Design review of a minibinder against a Thermoprotei DEAD/DEAH box helicase

The surface this binder covers on the Thermoprotei DEAD/DEAH box helicase is mostly helical, with leucines set among polar and charged side chains and a basic patch alongside. The binder, a helical protein of 94 residues, meets it with its second and third helices. All structures and binding outcomes described here come from computation, not from measurement.

Target sequence: MQIPPDILQKLDIKQLNDYQKLVLEKIEQNPNRNILLEAPTGVGKTTLFEILMLTTQKKVVYVSPLRALATQESLRLEKHDSVRVAVGDVYVDDMEQVPERIILTTYEKFDSTIRRNYPWLDEIELVLIDEIHNLRAGKRGIPIELIIQWALENNKKLVMASATIPDVSRIVEWTNAIHIPWSARIVP

Starting binder sequence: NFEEIQEEMAEVLEIVAEALEEVEEFIETHNPSEKTIYILLRLVEILFLYVEEFADVAEEYKEDGDDDYLEMMEFIIEQMEPTLEDIEEVMASN

In silico complex, binder last:
Amino acid sequence: MQIPPDILQKLDIKQLNDYQKLVLEKIEQNPNRNILLEAPTGVGKTTLFEILMLTTQKKVVYVSPLRALATQESLRLEKHDSVRVAVGDVYVDDMEQVPERIILTTYEKFDSTIRRNYPWLDEIELVLIDEIHNLRAGKRGIPIELIIQWALENNKKLVMASATIPDVSRIVEWTNAIHIPWSARIVP
Amino acid sequence: NFEEIQEEMAEVLEIVAEALEEVEEFIETHNPSEKTIYILLRLVEILFLYVEEFADVAEEYKEDGDDDYLEMMEFIIEQMEPTLEDIEEVMASN
Repeated sequence: MQIPPDILQKLDIKQLNDYQKLVLEKIEQNPNRNILLEAPTGVGKTTLFEILMLTTQKKVVYVSPLRALATQESLRLEKHDSVRVAVGDVYVDDMEQVPERIILTTYEKFDSTIRRNYPWLDEIELVLIDEIHNLRAGKRGIPIELIIQWALENNKKLVMASATIPDVSRIVEWTNAIHIPWSARIVP
Repeated sequence: NFEEIQEEMAEVLEIVAEALEEVEEFIETHNPSEKTIYILLRLVEILFLYVEEFADVAEEYKEDGDDDYLEMMEFIIEQMEPTLEDIEEVMASN
């Protein structure tokens, strides 16, 4: 109903679990709201991001904690859409032109990119930030905070994923996000 | 646990070295398609990225002492296992 059947087939998804169905329903009902997914690793949050990337019409950026994870996502997506893997040296100015619709990148590389203020950044409709519980991981938290701040100031839709951690409420208040917490009754 | 995690990575690196030798031999002896070679080399690149990122996070832990870096190091090790399995599956299927 919400997801075209060909998207599920492209991603080799046989069935969405109850959490994934709830999240997609909330996103459809609230197209202009930021979203925070709070759930343990392994419950299919990344699959939700893949669905969002393939269903969004305009430019989308996926921001990962690791270069390897961003690169790994390109193997799943590049056969279905135009993909840019942006995980190179933050000091190299290689992002002046990004015609691709899907951008797979890291916290540090994207923070560097947005500070350069290229005109194509206006084309971004959706920002997906994975593993944002890393906000508390020393120096790695700084680029995450700056990316969120940039998205809010530029009216980008944010969908954020986090493991279960105690200070999620601060992020929810800051971003005015719909908080979708994990329920143990969904996991078999 | 930092030293135990580093020992675990050392064991994984021996497995990575064996996998690289197997990929090289597979390409030379089976003459796989260009698409298969591309996928194998991309998976190998991903393994090297995990190793590089593990080293970077280990340095951050040494400077900062934050146990969240230890969790990330463990997460990296966990992600390398499926990547190694994918390499073997690609070779077995071709």

At the start, binder helix 2 runs across the target from E78 and L75, past T71, Q72 and A68, to R67 and R140. Helix 3 covers target L66 and L69 and reaches A137 and R140. Each step mutates the working design, the best so far, and is judged against it.

Step 1, I46T+I76S, is predicted to weaken binding greatly. Binder I46 rests against target T71 and Q72, and binder I76 against target L66. With smaller, polar residues in their place, the binder has no reliable placement. Lost hydrophobic packing is a likely cause, though either mutation could be responsible.

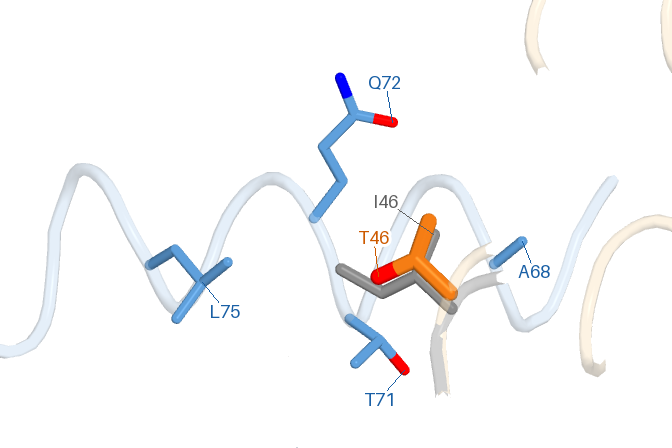
I46T overlaid on the earlier pose, with the old side chain gray, the new one orange, and target A68, T71, Q72 and L75 blue. These views use one predicted model apiece and draw its polar contacts as dashes; the text goes by what most predictions agree on, which may be fewer bonds.

Step 2 makes R42Q, and the design is far less likely to bind, by the model. Binder R42 hydrogen-bonds to target S74 and lies against L75, whereas the variant yields no convincing complex. Glutamine can also donate hydrogen bonds, so arginine's reach or charge may be what matters.

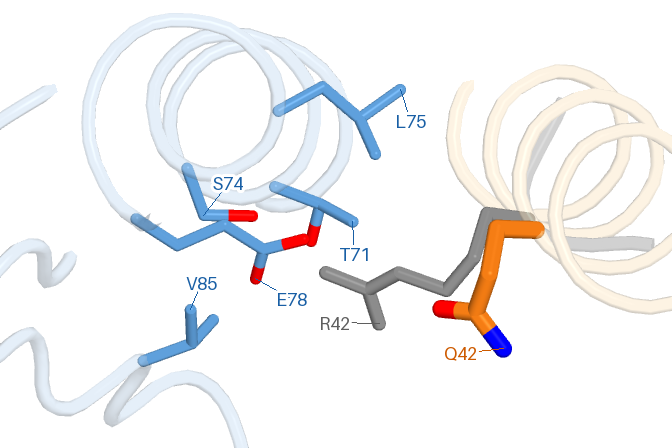
R42Q overlaid on the earlier pose, near target S74, L75 and E78.

In step 3, E53R+E60Q underperforms badly in silico. Binder E53 forms a salt bridge with target R67, packs against L66 and R67, and hydrogen-bonds to the backbone of R67 and A68. Binder E60 pairs with target R140. The variant cannot be placed with confidence, plausibly because arginine cannot accept those backbone bonds and both mutations remove negative charge facing a basic surface.

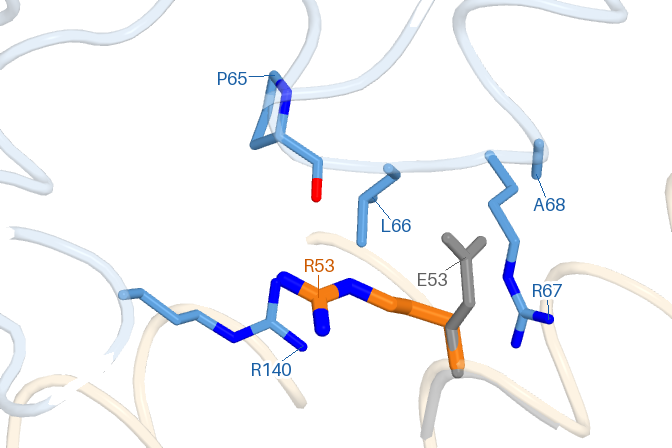
E53R overlaid on the earlier pose, near target L66, R67 and A68.

Step 4, Y50I+E53F, is expected to hurt severely. Binder Y50 sits on target A68 and hydrogen-bonds to Q72. Isoleucine cannot make that bond, nor can phenylalanine reproduce the polar contacts of binder E53. Either loss might explain why no dependable pose emerges.

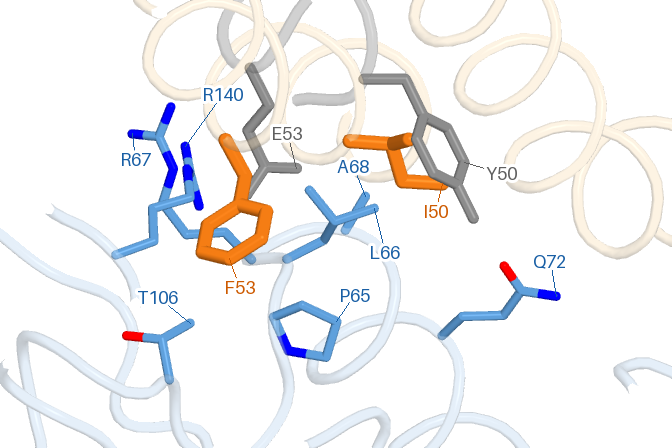
Y50I+E53F overlaid on the earlier pose, near target R67, A68 and Q72.

With R42Y in step 5, binding is predicted to weaken sharply, and the binder's position is uncertain. A ring could in principle cover target L75, but tyrosine, like glutamine, lacks the long, charged side chain that reaches target S74. Bulk alone seems insufficient here.

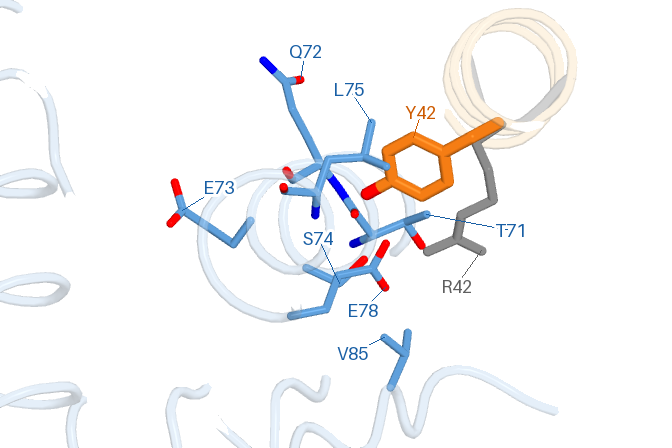
R42Y overlaid on the earlier pose, near target S74, L75 and E78.

Step 6 introduces E53Y+D68V, which leaves the design much less likely to bind, by the model. It removes the carboxylate that engages target R67 and another beside target A137, and no trustworthy pose remains. This fits a need for an acid at binder position 53, although that position has not been changed alone.

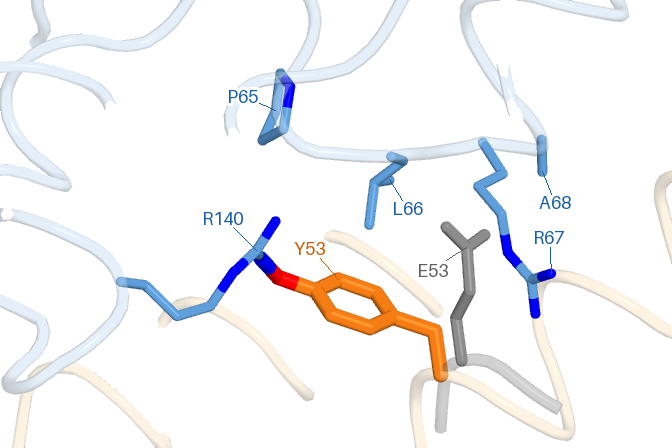
E53Y near target L66, R67, A68 and R140.

Step 7, E24A, is predicted to strengthen binding and is carried into the working design. Binder position 24 lies in helix 1, where neither glutamate nor alanine keeps contact with the target, so the contacts do not explain the gain. Alanine might stabilize the helix or ease repulsion within a very acidic binder.

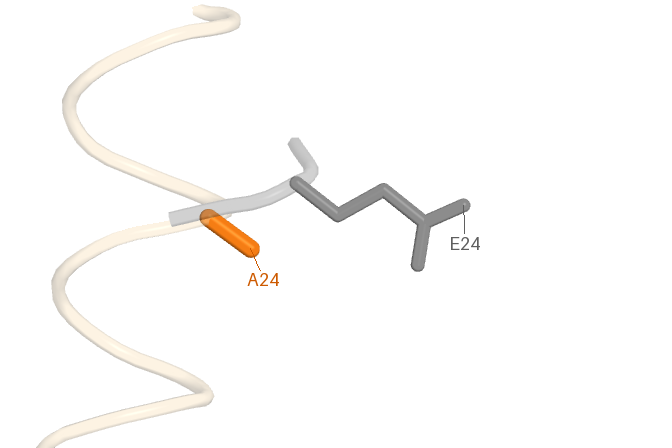
E24A, with no target residue close enough to draw.

In step 8, D64E+D68N underperforms by a wide margin in silico. Binder D64, in helix 2, has no lasting target contact, while binder D68 now lies against target R136 and A137. The variant has no well-defined pose. Losing a negative charge beside that arginine is a plausible cause, but D64E cannot be excluded.

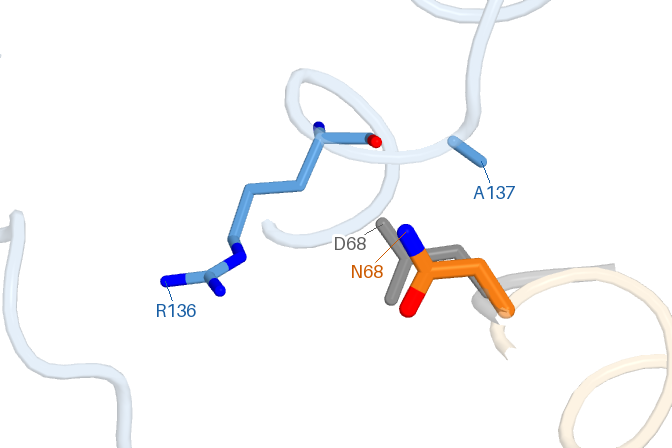
D68N overlaid on the earlier pose, near target R136 and A137.

Step 9 tries I46T+D66E, which is expected to hurt a great deal. Binder I46 now spans target T71, Q72 and L75, while the binder's loop residue D66 only grazes target R136, A137 and G138. As in step 1, the complex is uncertain. Suspicion falls on the polar threonine, though both tests include a second mutation.

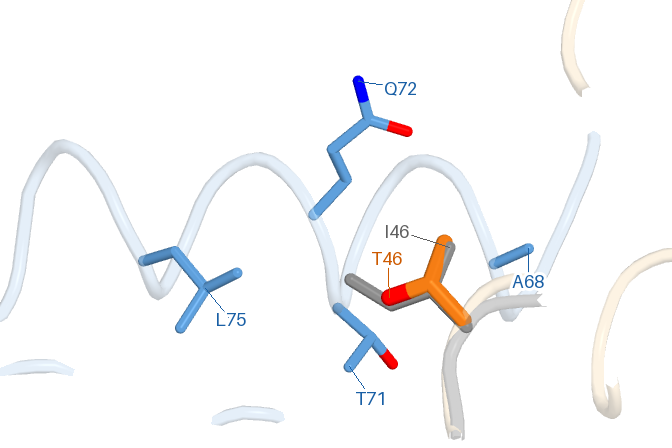
I46T overlaid on the earlier pose, near target T71, Q72 and L75.

Step 10, Y69F, leaves predicted binding about the same and is not kept. Either ring at this helix 3 position lies against target R140, which suggests that the hydroxyl adds little at this stage.

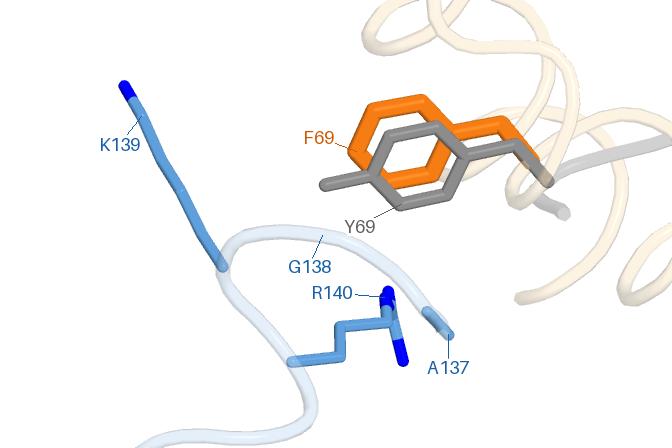
Y69F near target A137, G138, K139 and R140.

In step 11, Y38H+E53D outperforms the working design in silico and replaces it, with E24A retained. Binder Y38 hydrogen-bonds to target E78, whereas the histidine holds no consistent contact. Binder D53 preserves the glutamate's packing, its salt bridge to target R67 and its bonds to the backbone of R67 and A68. Elsewhere, binder E52 gains a backbone hydrogen bond with target R67, and binder Q79 comes to rest on target L69. The shorter acid may seat the binder more closely, but neither mutation can be credited alone.

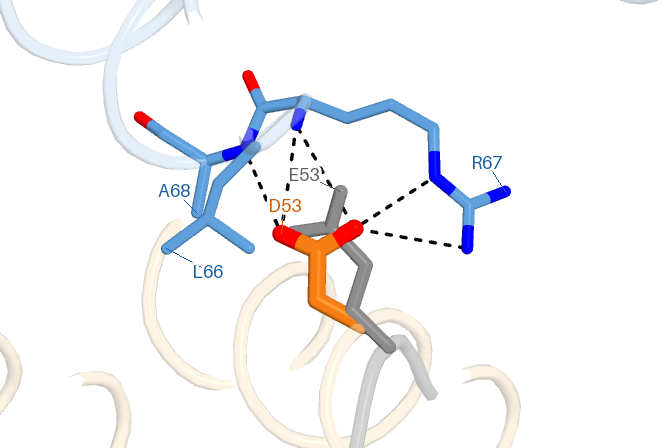
E53D near target L66, R67 and A68.

Step 12, E8F, is expected neither to help nor to hurt, and is dropped. Binder position 8 is in helix 1, and neither side chain engages the target steadily.

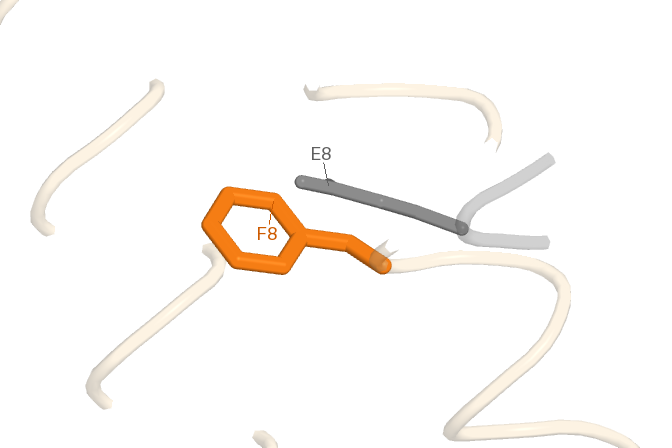
E8F, with no target residue within drawing range.

Step 13 combines R42L+V57F and is predicted to weaken binding substantially. Binder R42 now forms a salt bridge with target E78; leucine loses it but still touches target L75. In binder helix 2, V57 only brushes target R140, while phenylalanine presses against both L66 and R140. Binder H38, E60 and M72 gain contacts with target E78, K139 and L66, respectively. However, binder Y50 leaves target L69, and backbone hydrogen bonds are lost from binder E52 to target R67 and from binder D53 to target A68. The result fits the earlier losses of arginine, though the new ring may also disturb the acidic cluster.

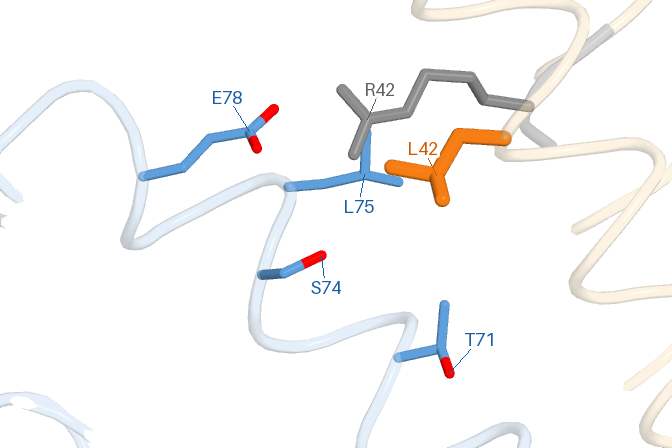
R42L near target S74, L75 and E78.

With E8F+V44A in step 14, the design is about as likely to bind as before, by the model, and neither mutation is kept. Binder position 44 belongs to helix 2 but, like position 8, has no sustained target contact before or after.

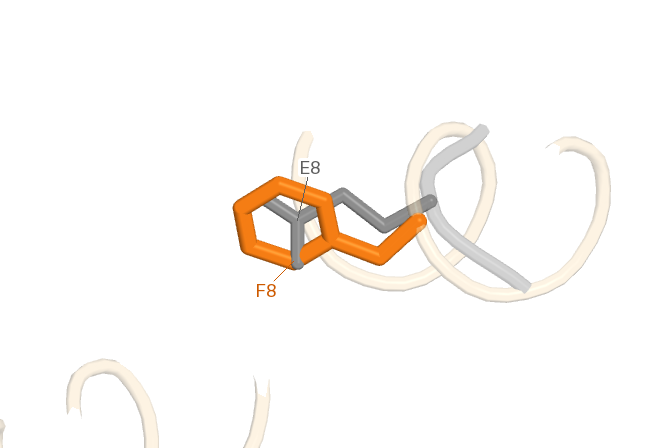
E8F, with no target residue near enough to show.

Step 15, I46V+L49A, underperforms in silico. Valine at binder position 46 still touches target T71 and Q72 but no longer reaches L75. Binder L49 covers target A68 and T71, while alanine meets R67 and A68. Binder R42 gains a hydrogen bond to target S74, but binder Y50 and Q79 both lose target L69. The smaller side chains probably leave the middle of the interface underpacked.

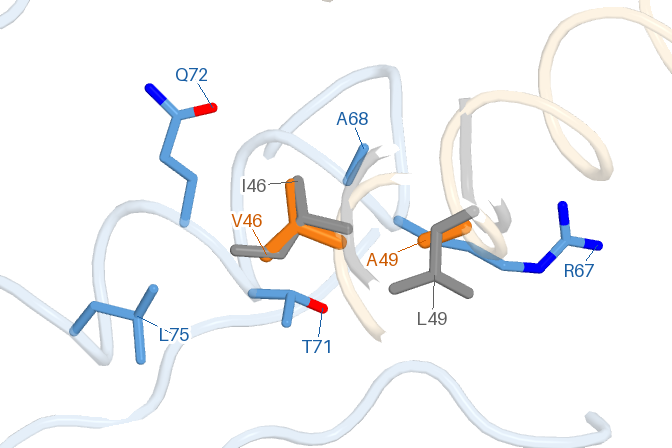
I46V+L49A near target R67, A68, T71, Q72 and L75.

Step 16 makes I46V alone, with essentially no change in predicted binding, and the working design keeps isoleucine. Contact with target L75 again disappears, as does the backbone hydrogen bond between binder E52 and target R67. Since these losses are tolerated, the setback in step 15 probably comes from L49A, by itself or together with the valine. Valine also resembles threonine in shape, hinting that polarity is the difficulty with I46T.

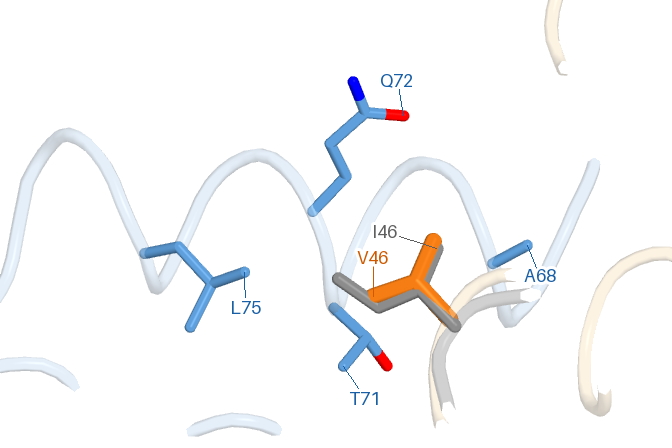
I46V near target T71, Q72 and L75.

Step 17, I76F, is expected to hurt. The phenylalanine still meets target L66, but the binder shifts. Binder H38 gains a hydrogen bond to target E78, while binder I46, L49 and Y50 lose their packing against target L75, T71 and L69, respectively. Extra bulk on helix 3 appears to unseat helix 2.

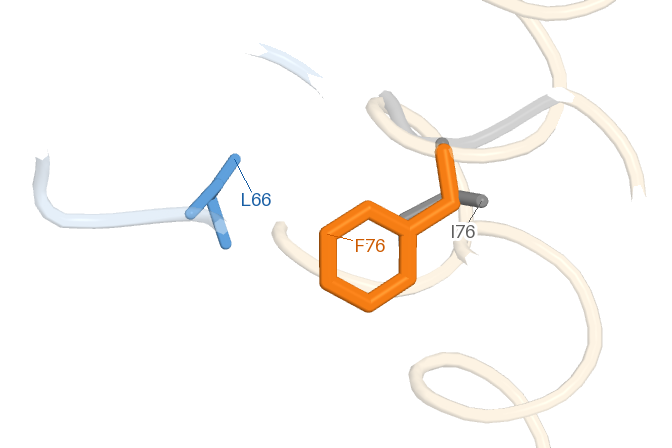
I76F near target L66, with the old binder overlaid on the new pose.

The best design overall is that of step 11, carrying E24A+Y38H+E53D. By the model, it is far more likely to bind than the starting design, and its interface is predicted with confidence.

Final binder sequence: NFEEIQEEMAEVLEIVAEALEEVAEFIETHNPSEKTIHILLRLVEILFLYVEDFADVAEEYKEDGDDDYLEMMEFIIEQMEPTLEDIEEVMASN

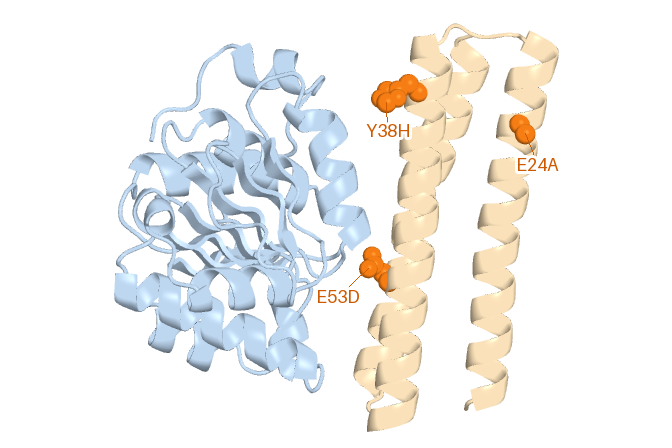
The final complex, with the target pale blue, the binder pale orange and the side chains changed by E24A+Y38H+E53D as orange spheres.

The predictions favor a binder that brings acids to the target's arginines. Binder E52, D53 and D56 surround target R67, with the carboxylate at position 53 also holding the target backbone. Binder E60 pairs with target R140, and binder D68 lies by target R136. Farther along the surface the charges reverse: binder position 42 favors arginine, which covers target L75 and reaches E78.

Between these charged ends, the predictions favor closely fitted hydrophobic side chains: isoleucine or valine at binder position 46, leucine at 49, and isoleucine at 76 against target L66. Binder Y50 adds packing and a hydrogen bond to target Q72, and either tyrosine or phenylalanine serves at binder position 69. Binder L43, M72, F75, Q79 and T83 also line the interface but are untested. Away from it, alanine is favored over glutamate at binder position 24.

The clearest changes to avoid in the binder are neutral replacements for R42 and a bulky ring at 76. Paired mutations also argue, less directly, against removing the acids at 53, 60 or 68, putting polar residues at 46 or 76, and shrinking L49.